Client: A lone tryptophan sits one residue from the end of my target, the sulfurtransferase complex subunit TusB from Neptuniibacter. The target sequence is MTLHILNKSPSNTGVIKDMLQAVSENDSILMMEDAAYFVLEAHVAVFGSLPKSVQLYALSPDIEARGLSSKTPSIITLIDDKGFVQLCCDNSKTVSWF

My starting nanobody, numbered sequentially along its chain, is QVQLQESGGGLVQAGGSLRLSCAASGTTISINVVGWYRQAPGKERELVAGINNRGTTVYADSVKGRFTISRDNAKNTVYLQMNSLKPEDTAVYYCAVPLLRGSRGGRGYNYWGQGTQVTVSS

The two are predicted to dock like this:
């Protein structure tokens, strides 16, 4: 299982396409920094082609800093900084898409 | 090339203290998540403490109040201060960077140190 970590906004389509091609079943995606904007309805659909087993996370400080708390769909699990450190440490591989 | 070098292990009596160091090269420690892990003989490796780029820390329940993770950005080093040591703290201690930031092409991978032995005698 691999944790994919993304910090680029939805406008960075090349990085997003590369990441989506690398994601496999049972992988996780963590959206941090400007990737928080992927929670918006217009952008979250990009994940629709991924296997159902892929878990979607967003870092709650980044969501809150951008005013996105009320706009985060239930398919995205918000985690705090402690959850971030734990998620990174629990996965056998991590890949950053910066 | 990223390298992590642990130091500061050794033999100490119960109730004593040790300070472990994780010196990094090839990456900047302050922009990364850094974790201290330990593995006792016959047991699985467990997270002891972690620190992220914002300075947020986490600790295993078994070490809360006794161990402190910190970093010195000028020395590119992360520390684990271990106080009130117990025989059950005996293990090989590793530092790791589970998320490497600053890689070209937007990719980073996890790296592990070689480990340092801590032995706590009763």
């Amino acid at each position: 299982m691999t944790l994919h970590i993304l910090n680029k906004s939805p406008s960075n389509t090349g990085v997003i396409k590369d990441m989506l091609q690398a994601v496999s079943e049972n992988d996780s995606i963590l959206m941090m920094e400007d990737a928080a904007y992927f929670v918006l309805e217009a952008h979250v659909a990009v994940f629709g082609s991924l296997p159902k087993s892929v878990q979607l996370y967003a870092l709650s400080p980044d969501i809150e800093a951008r005013g996105l708390s009320s706009k985060t769909p239930s398919i995205i699990t918000l985690i705090d900084d402690k959850g971030f450190v734990q998620l990174c440490c629990d996965n056998s591989k991590t890949v950053s898409w910066f | 090339q990223v390298q992590l070098q642990e130091s500061g292990g050794g033999l100490v009596q119960a109730g004593g203290s040790l300070r472990l160091s994780c010196a990094a090269s090839g990456t900047t420690i302050s922009i990364n998540v850094v974790g201290w892990y330990r593995q006792a003989p016959g047991k699985e490796r467990e997270l002891v403490a972690g620190i992220n780029n914002r300075g947020t820390t986490v600790y295993a329940d078994s070490v809360k109040g006794r161990f402190t993770i910190s970093r010195d950005n000028a020395k590119n080093t992360v520390y684990l201060q271990m106080n009130s040591l117990k025989p059950e703290d005996t293990a090989v201690y590793y530092c790791a960077v589970p998320l490497l930031r600053g890689s070209r092409g937007g990719r980073g991978y996890n790296y592990w140190g070689q480990g340092t032995q801590v032995t706590v005698s009763s």

Consultant: Every structure and binding outcome here is a computed prediction, untested by experiment. The starting nanobody has no reliable modelled placement on the target.

Client: Does binding survive Gly50 to Tyr in CDR2 and Gly106 to Ile in CDR3 intact?

Consultant: No, predicted binding weakens. Two flexible glycines gain bulk, but neither version docks convincingly, so contacts cannot say why.

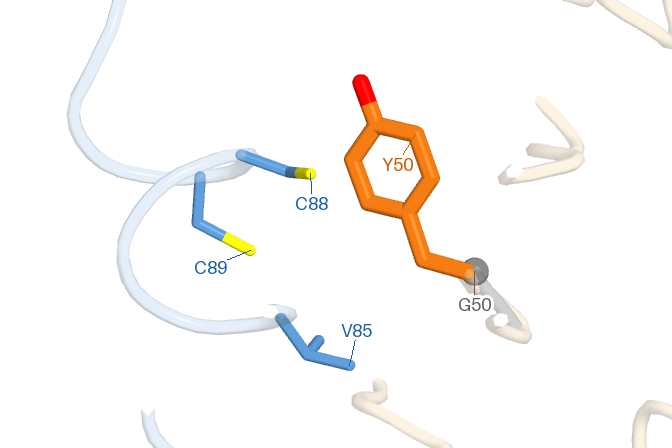
Gly50 to Tyr near target Val85, Cys88 and Cys89, with the old binder laid onto the new pose; close-ups show old side chains gray, new ones orange and target residues blue. In every panel, a dashed line is a polar contact in that particular model; a bond that most other predictions lack is treated as absent in the text.

Client: So if I introduce Gly50 to Arg, Asn53 to Asp and Arg54 to Tyr, all in CDR2, does binding go down?

Consultant: Yes, it is predicted to drop. Rearranging the loop's charges leaves the placement unresolved.

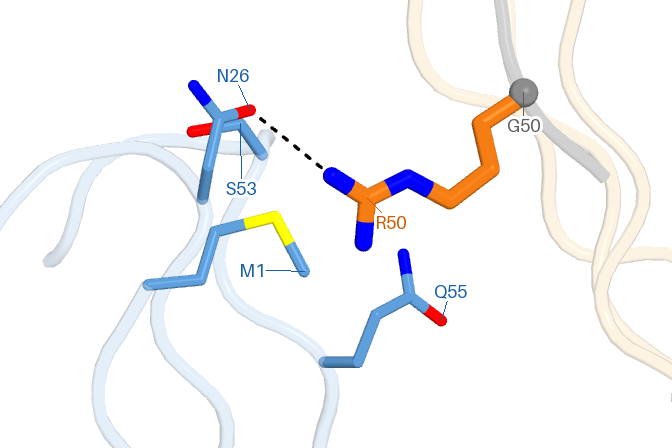
Gly50 to Arg with target Met1, Asn26, Ser53 and Gln55, the old binder laid onto the new pose.

Client: Does the candidate with Arg107 to Asp and Asn110 to Trp in CDR3 bind less well than the running best?

Consultant: Yes, less well in the prediction. A charge reversal and a large ring yield no dependable contacts to interpret.

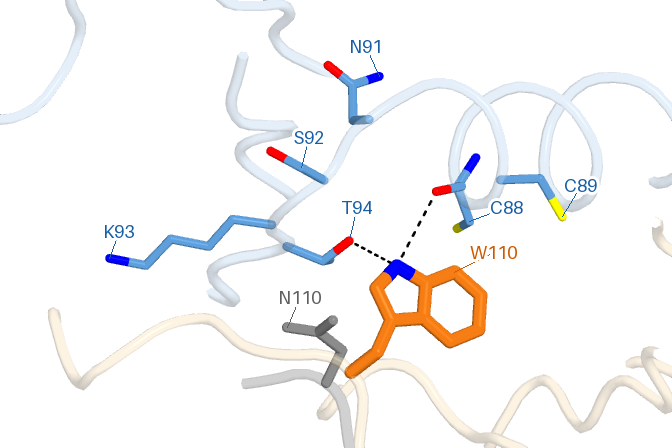
Asn110 to Trp near target Cys88, Cys89 and Asn91 through Thr94.

Client: With Thr57 to Glu in CDR2, plus Gly108 to Leu and Asn110 to Ser in CDR3, would the binder hold on more firmly?

Consultant: No, less firmly as modelled, and its position remains uncertain.

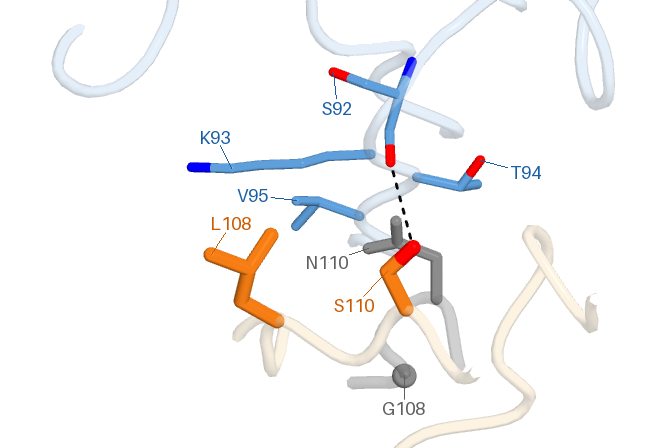
Gly108 to Leu and Asn110 to Ser near target Ser92 through Val95, the old binder laid onto the new pose.

Client: Would Thr57 to Glu with Val58 to Met, both in CDR2, hurt the binder's grip?

Consultant: Yes, it is expected to weaken binding, again without a trustworthy pose. Both candidates containing Glu57 fare worse, but neither isolates it.

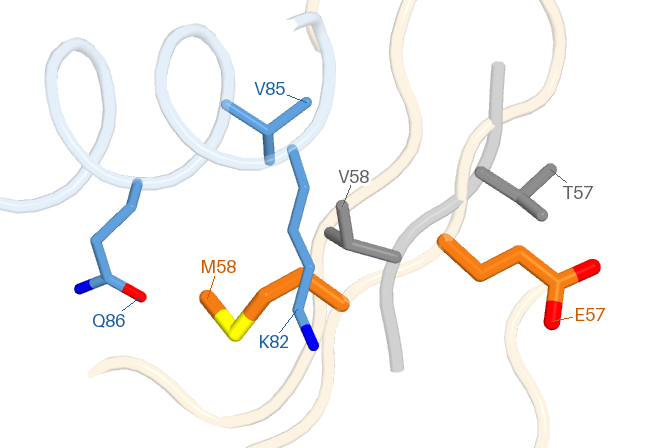
Val58 to Met and Thr57 to Glu near target Lys82, Val85 and Gln86.

Client: Does binding survive Pro98 to Arg and Arg101 to Lys in CDR3 intact?

Consultant: Yes, predicted binding is about unchanged. Contacts do emerge: Arg98 lies against target Cys88 and hydrogen bonds to its backbone, while Lys101 grazes target Ser96 and Phe98. They bring no clear gain, so the starting design remains the running best.

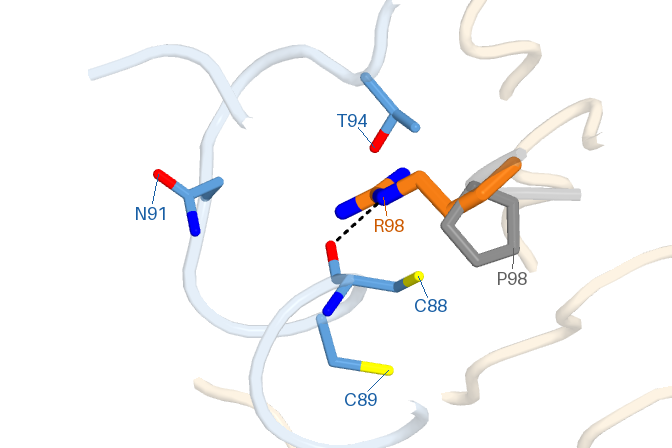
Pro98 to Arg near target Cys88, Cys89, Asn91 and Thr94.

Client: So if I introduce Asn52 to Leu in CDR2 and Leu99 to His in CDR3, does binding go down?

Consultant: No, predicted binding rises sharply, and this becomes the running best. The binder now has a defined pose, with Leu52 against Asp81 and Phe84 of a target helix and the His99 backbone hydrogen bonded to Ser96 of a target strand. Leucine plausibly suits that phenylalanine better than polar asparagine does, though the two substitutions cannot be credited separately.

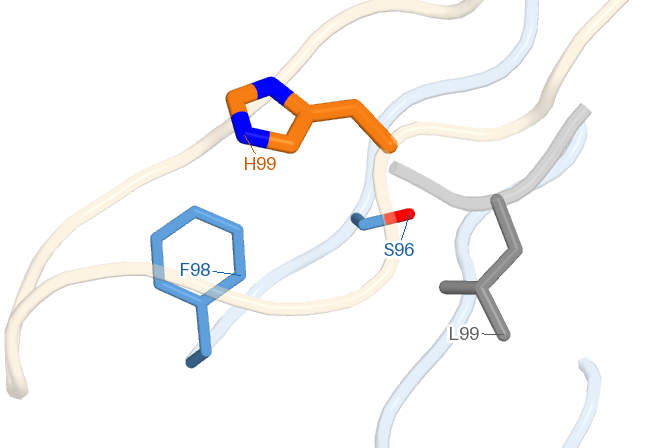
Leu99 to His near target Ser96 and Phe98, the old binder laid onto the new pose.

Client: Does the candidate with Arg107 to Ser and Tyr109 to Arg in CDR3 bind less well than the running best?

Consultant: Yes, far less well in the prediction. Arg107 rests on the target's tryptophan, Trp97, and Tyr109 on target Lys93 and Val95; with the substitutions, the pose becomes unreliable. Serine may be too short to cover the ring, and arginine may be unwelcome beside a lysine.

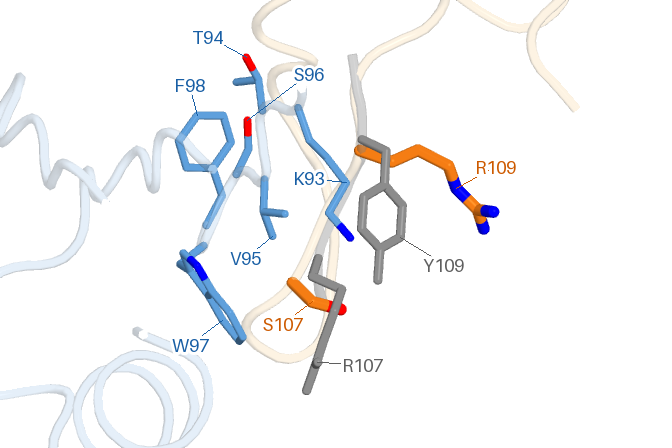
Arg107 to Ser and Tyr109 to Arg along target Lys93 through Phe98.

Client: With Arg101 to Lys and Asn110 to Gly in CDR3, would the binder hold on more firmly?

Consultant: Yes, more firmly as modelled, and both are carried forward. Lys101 preserves the salt bridge to target Glu33. Gly110 gives up asparagine's side-chain contacts with target Thr94 but bonds to it through the backbone. Binder Pro98 gains a backbone hydrogen bond to that threonine, while Tyr109 leaves target Lys93. Perhaps glycine lets the loop settle closer to the strand.

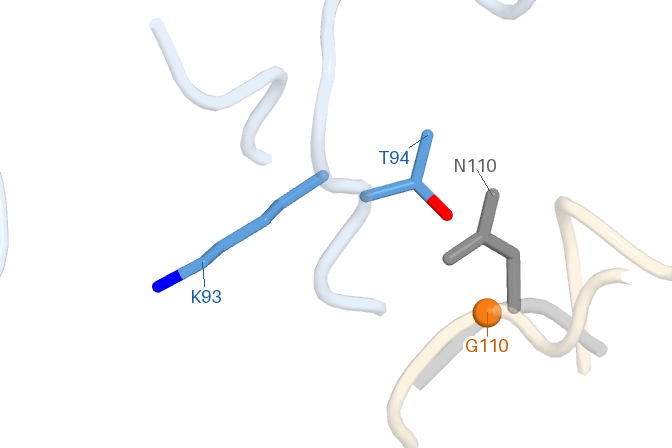
Asn110 to Gly beside target Lys93 and Thr94.

Client: Would His99 to Tyr, Gly108 to Tyr and Gly110 to Asn in CDR3 hurt the grip?

Consultant: Yes, predicted binding weakens. Tyr99 keeps histidine's packing on target Ile5, Met32 and Phe84 and adds hydrogen bonds to target Asn7 and Glu33. Tyr108 adds packing on target Ser96 and Phe98. However, Asn110 has one of its links to target Thr94 missing, and binder Thr56 and Val58 lose touch with target Asp81 and Val85 respectively. The extra bulk may shift the binder, trading helix contacts for local gains.

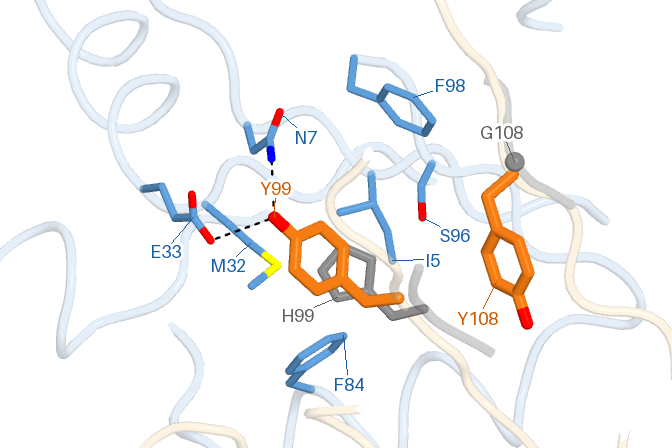
His99 to Tyr and Gly108 to Tyr among target Ile5, Asn7, Met32, Glu33, Phe84, Ser96 and Phe98.

Client: Does binding survive Val33 to Phe in CDR1 and Val58 to Tyr in CDR2 intact?

Consultant: No, predicted binding falls steeply. Val33 sits against target Phe84, and Val58 against target Asp81, Lys82 and Val85. With rings in their place no credible pose remains, which suggests too little room along the helix for at least one of them.

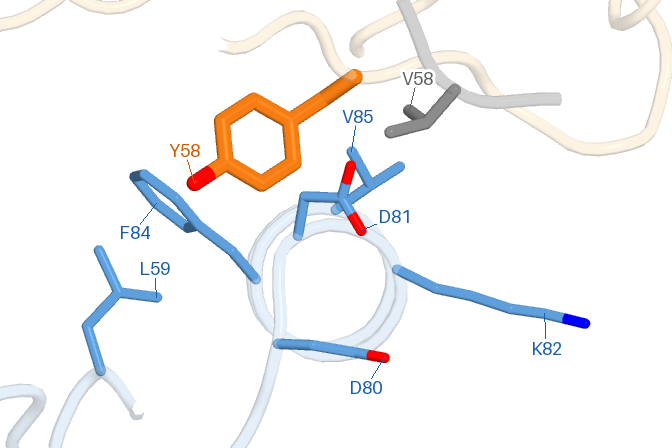
Val58 to Tyr near target Leu59, Asp80, Asp81, Lys82, Phe84 and Val85.

Client: So if I introduce His99 to Pro and Lys101 to Gly in CDR3, does binding go down?

Consultant: Yes, the predicted drop is large. Proline abandons histidine's packing on target Ile5, Met32 and Phe84, and glycine cannot form the salt bridge to target Glu33. Binder Arg54 also loses its salt bridge to target Asp81, so the disturbance seems to spread beyond the loop.

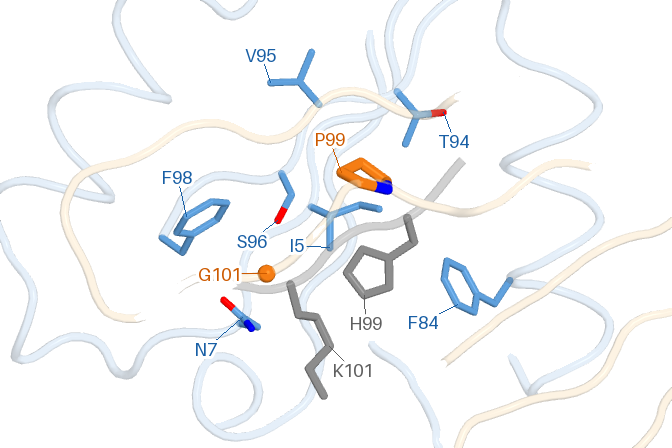
His99 to Pro and Lys101 to Gly near target Ile5, Asn7, Phe84, Thr94, Val95, Ser96 and Phe98.

Client: Does the candidate with Pro98 to Ile and Leu100 to Arg in CDR3 bind less well than the running best?

Consultant: Yes, less well by prediction. Ile98 still meets target Cys88, and Arg100 reaches target Met32 and forms a salt bridge with target Glu33. The backbone hydrogen bonds from these two positions to target Thr94 and Ser96 disappear, and binder His99 comes off target Phe84. The new charge pair apparently does not make up for the altered fit.

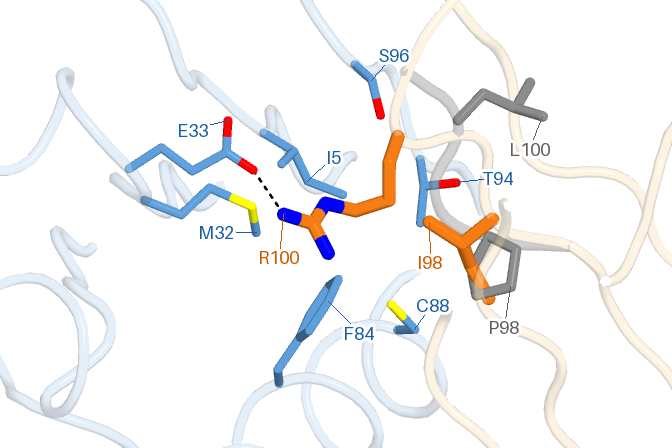
Pro98 to Ile and Leu100 to Arg among target Ile5, Met32, Glu33, Phe84, Cys88, Thr94 and Ser96.

Client: With Leu52 to Phe in CDR2, plus Leu100 to Tyr and Gly105 to Tyr in CDR3, would the binder hold on more firmly?

Consultant: No, far less firmly as modelled. In the running best, Leu52 fits against target Asp81 and Phe84, the Leu100 backbone bonds to target Ser96, and Gly105 skims target Phe98. Three added rings leave no settled pose, possibly through crowding.

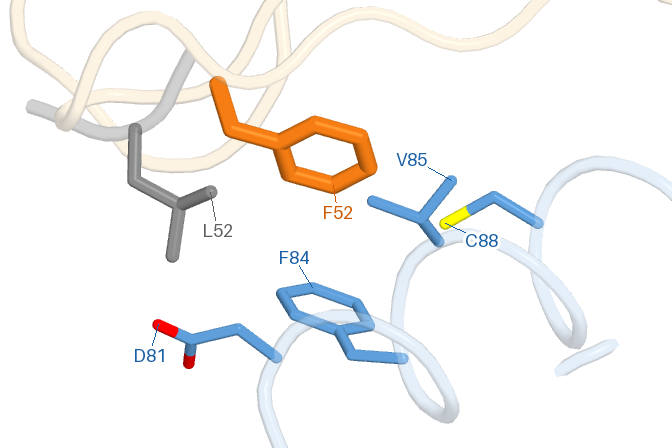
Leu52 to Phe near target Asp81, Phe84, Val85 and Cys88.

Client: Would Asn32 to Lys in CDR1, with Gly102 to Pro and Arg107 to Lys in CDR3, hurt the grip?

Consultant: Yes, predicted binding is much weaker, and the placement becomes doubtful. Asn32 and Gly102 only brush the target, whereas Arg107 lies on target Val95 and Trp97. Lysine keeps the charge but lacks arginine's flat end, which suits a ring; proline could also distort the loop.

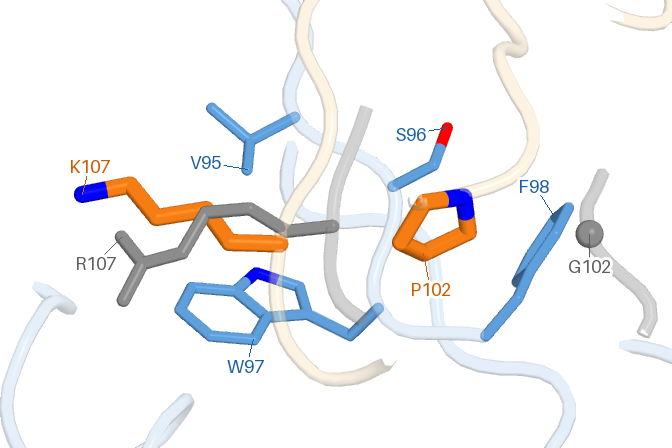
Arg107 to Lys and Gly102 to Pro along target Val95 through Phe98.

Client: Does binding survive Ile31 to Asp in CDR1, with Pro98 to Phe and Leu100 to Val in CDR3, intact?

Consultant: Yes, and it is predicted to improve, giving a new running best. Position 31 makes no lasting contact either way. The binder's Phe98 packs on target Cys88 and Thr94, while Val100 touches the target only lightly. Both positions lose their backbone hydrogen bonds, so those look dispensable. Binder Tyr37 and Leu52 gain packing on target Val85, and Arg45 trades hydrogen bonds for packing on target Cys89. Better nonpolar coverage of the helix may explain the gain.

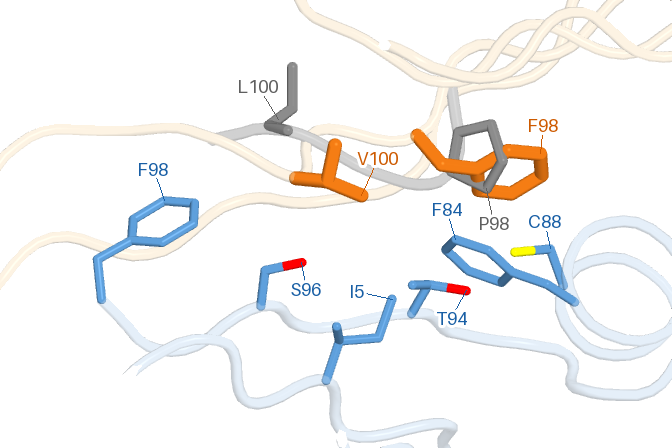
Pro98 to Phe and Leu100 to Val among target Ile5, Phe84, Cys88, Thr94, Ser96 and Phe98.

Client: So if I introduce Arg54 to Lys and Val58 to Leu in CDR2, does binding go down?

Consultant: Yes, the prediction has it dropping. Lys54 barely reaches target Asp81, where arginine makes a salt bridge, and both Leu58 and Leu52 lose contact with target Val85. Even conservative substitutions seem to upset the fit here.

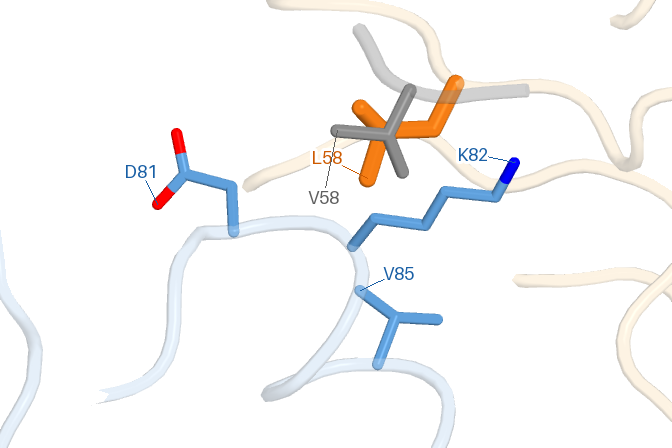
Val58 to Leu beside target Asp81, Lys82 and Val85.

Client: Does the candidate with Ser103 to Leu, Gly108 to Leu and Tyr109 to Asp in CDR3 bind less well than the running best?

Consultant: Yes, far less well as computed. Position 103 loses a faint touch on target Phe98, and Leu108 keeps the backbone bond to target Ser96. Asp109 gives up tyrosine's packing on target Val95. A small charged group beside a valine is the likeliest cause, though it is not isolated.

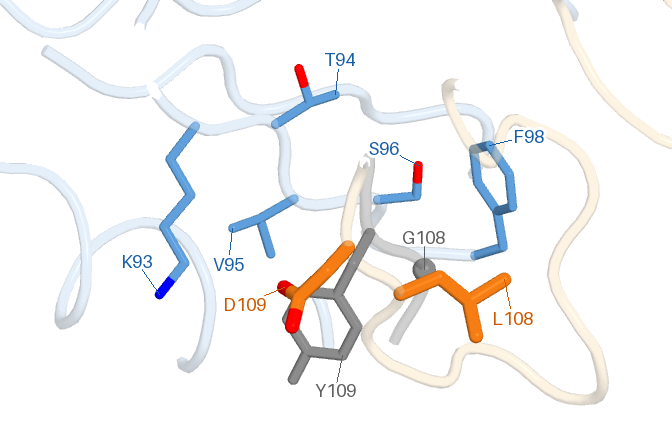
Gly108 to Leu and Tyr109 to Asp near target Lys93 through Ser96 and Phe98.

Client: Which design comes out best overall?

Consultant: The one combining Ile31 to Asp, Asn52 to Leu, Pro98 to Phe, Leu99 to His, Leu100 to Val, Arg101 to Lys and Asn110 to Gly. Its modelled interface is confident, and its predicted binding is far better than the start's. Its sequence is QVQLQESGGGLVQAGGSLRLSCAASGTTISDNVVGWYRQAPGKERELVAGILNRGTTVYADSVKGRFTISRDNAKNTVYLQMNSLKPEDTAVYYCAVFHVKGSRGGRGYGYWGQGTQVTVSS

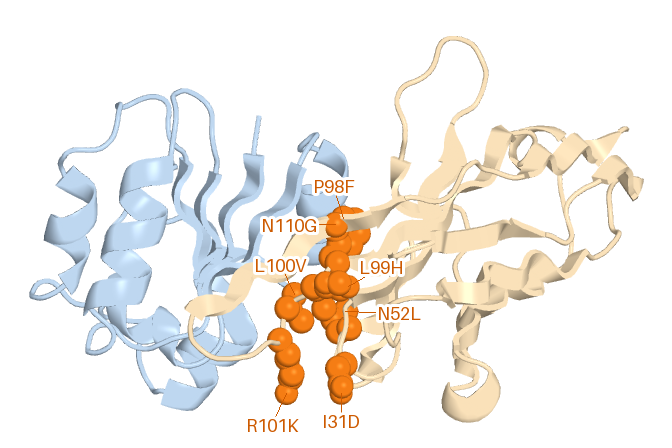
The whole final complex, target pale blue and binder pale orange, with side chains that differ from the start as orange spheres.

Client: What does this target want from a binder?

Consultant: The predictions favor covering a helix and pairing with a strand. On the helix, target Phe84 and Val85 suit compact nonpolar side chains at binder positions 33, 52 and 58, while target Cys88 accepts phenylalanine at binder position 98. Framework Tyr37, Arg45, Leu47 and Trp112 extend that cover over target Val85 and Cys89. Binder Arg54 and Asp61 supply opposite charges for target Asp81 and Lys82.

Along the strand, binder glycines 105, 106, 108 and 110 pair backbone to backbone with target Phe98, Ser96 and Thr94, and binder His99 also bonds to that serine. Between them, the predictions favor the broad side chains of binder Arg107 on target Trp97 and binder Tyr109 on target Val95.

They disfavor candidates that put rings at binder positions 33, 52 or 58, enlarge those glycines, place proline at 99, or replace Arg54, Arg107 or Tyr109. Since every candidate combines substitutions, each single-position preference remains an inference.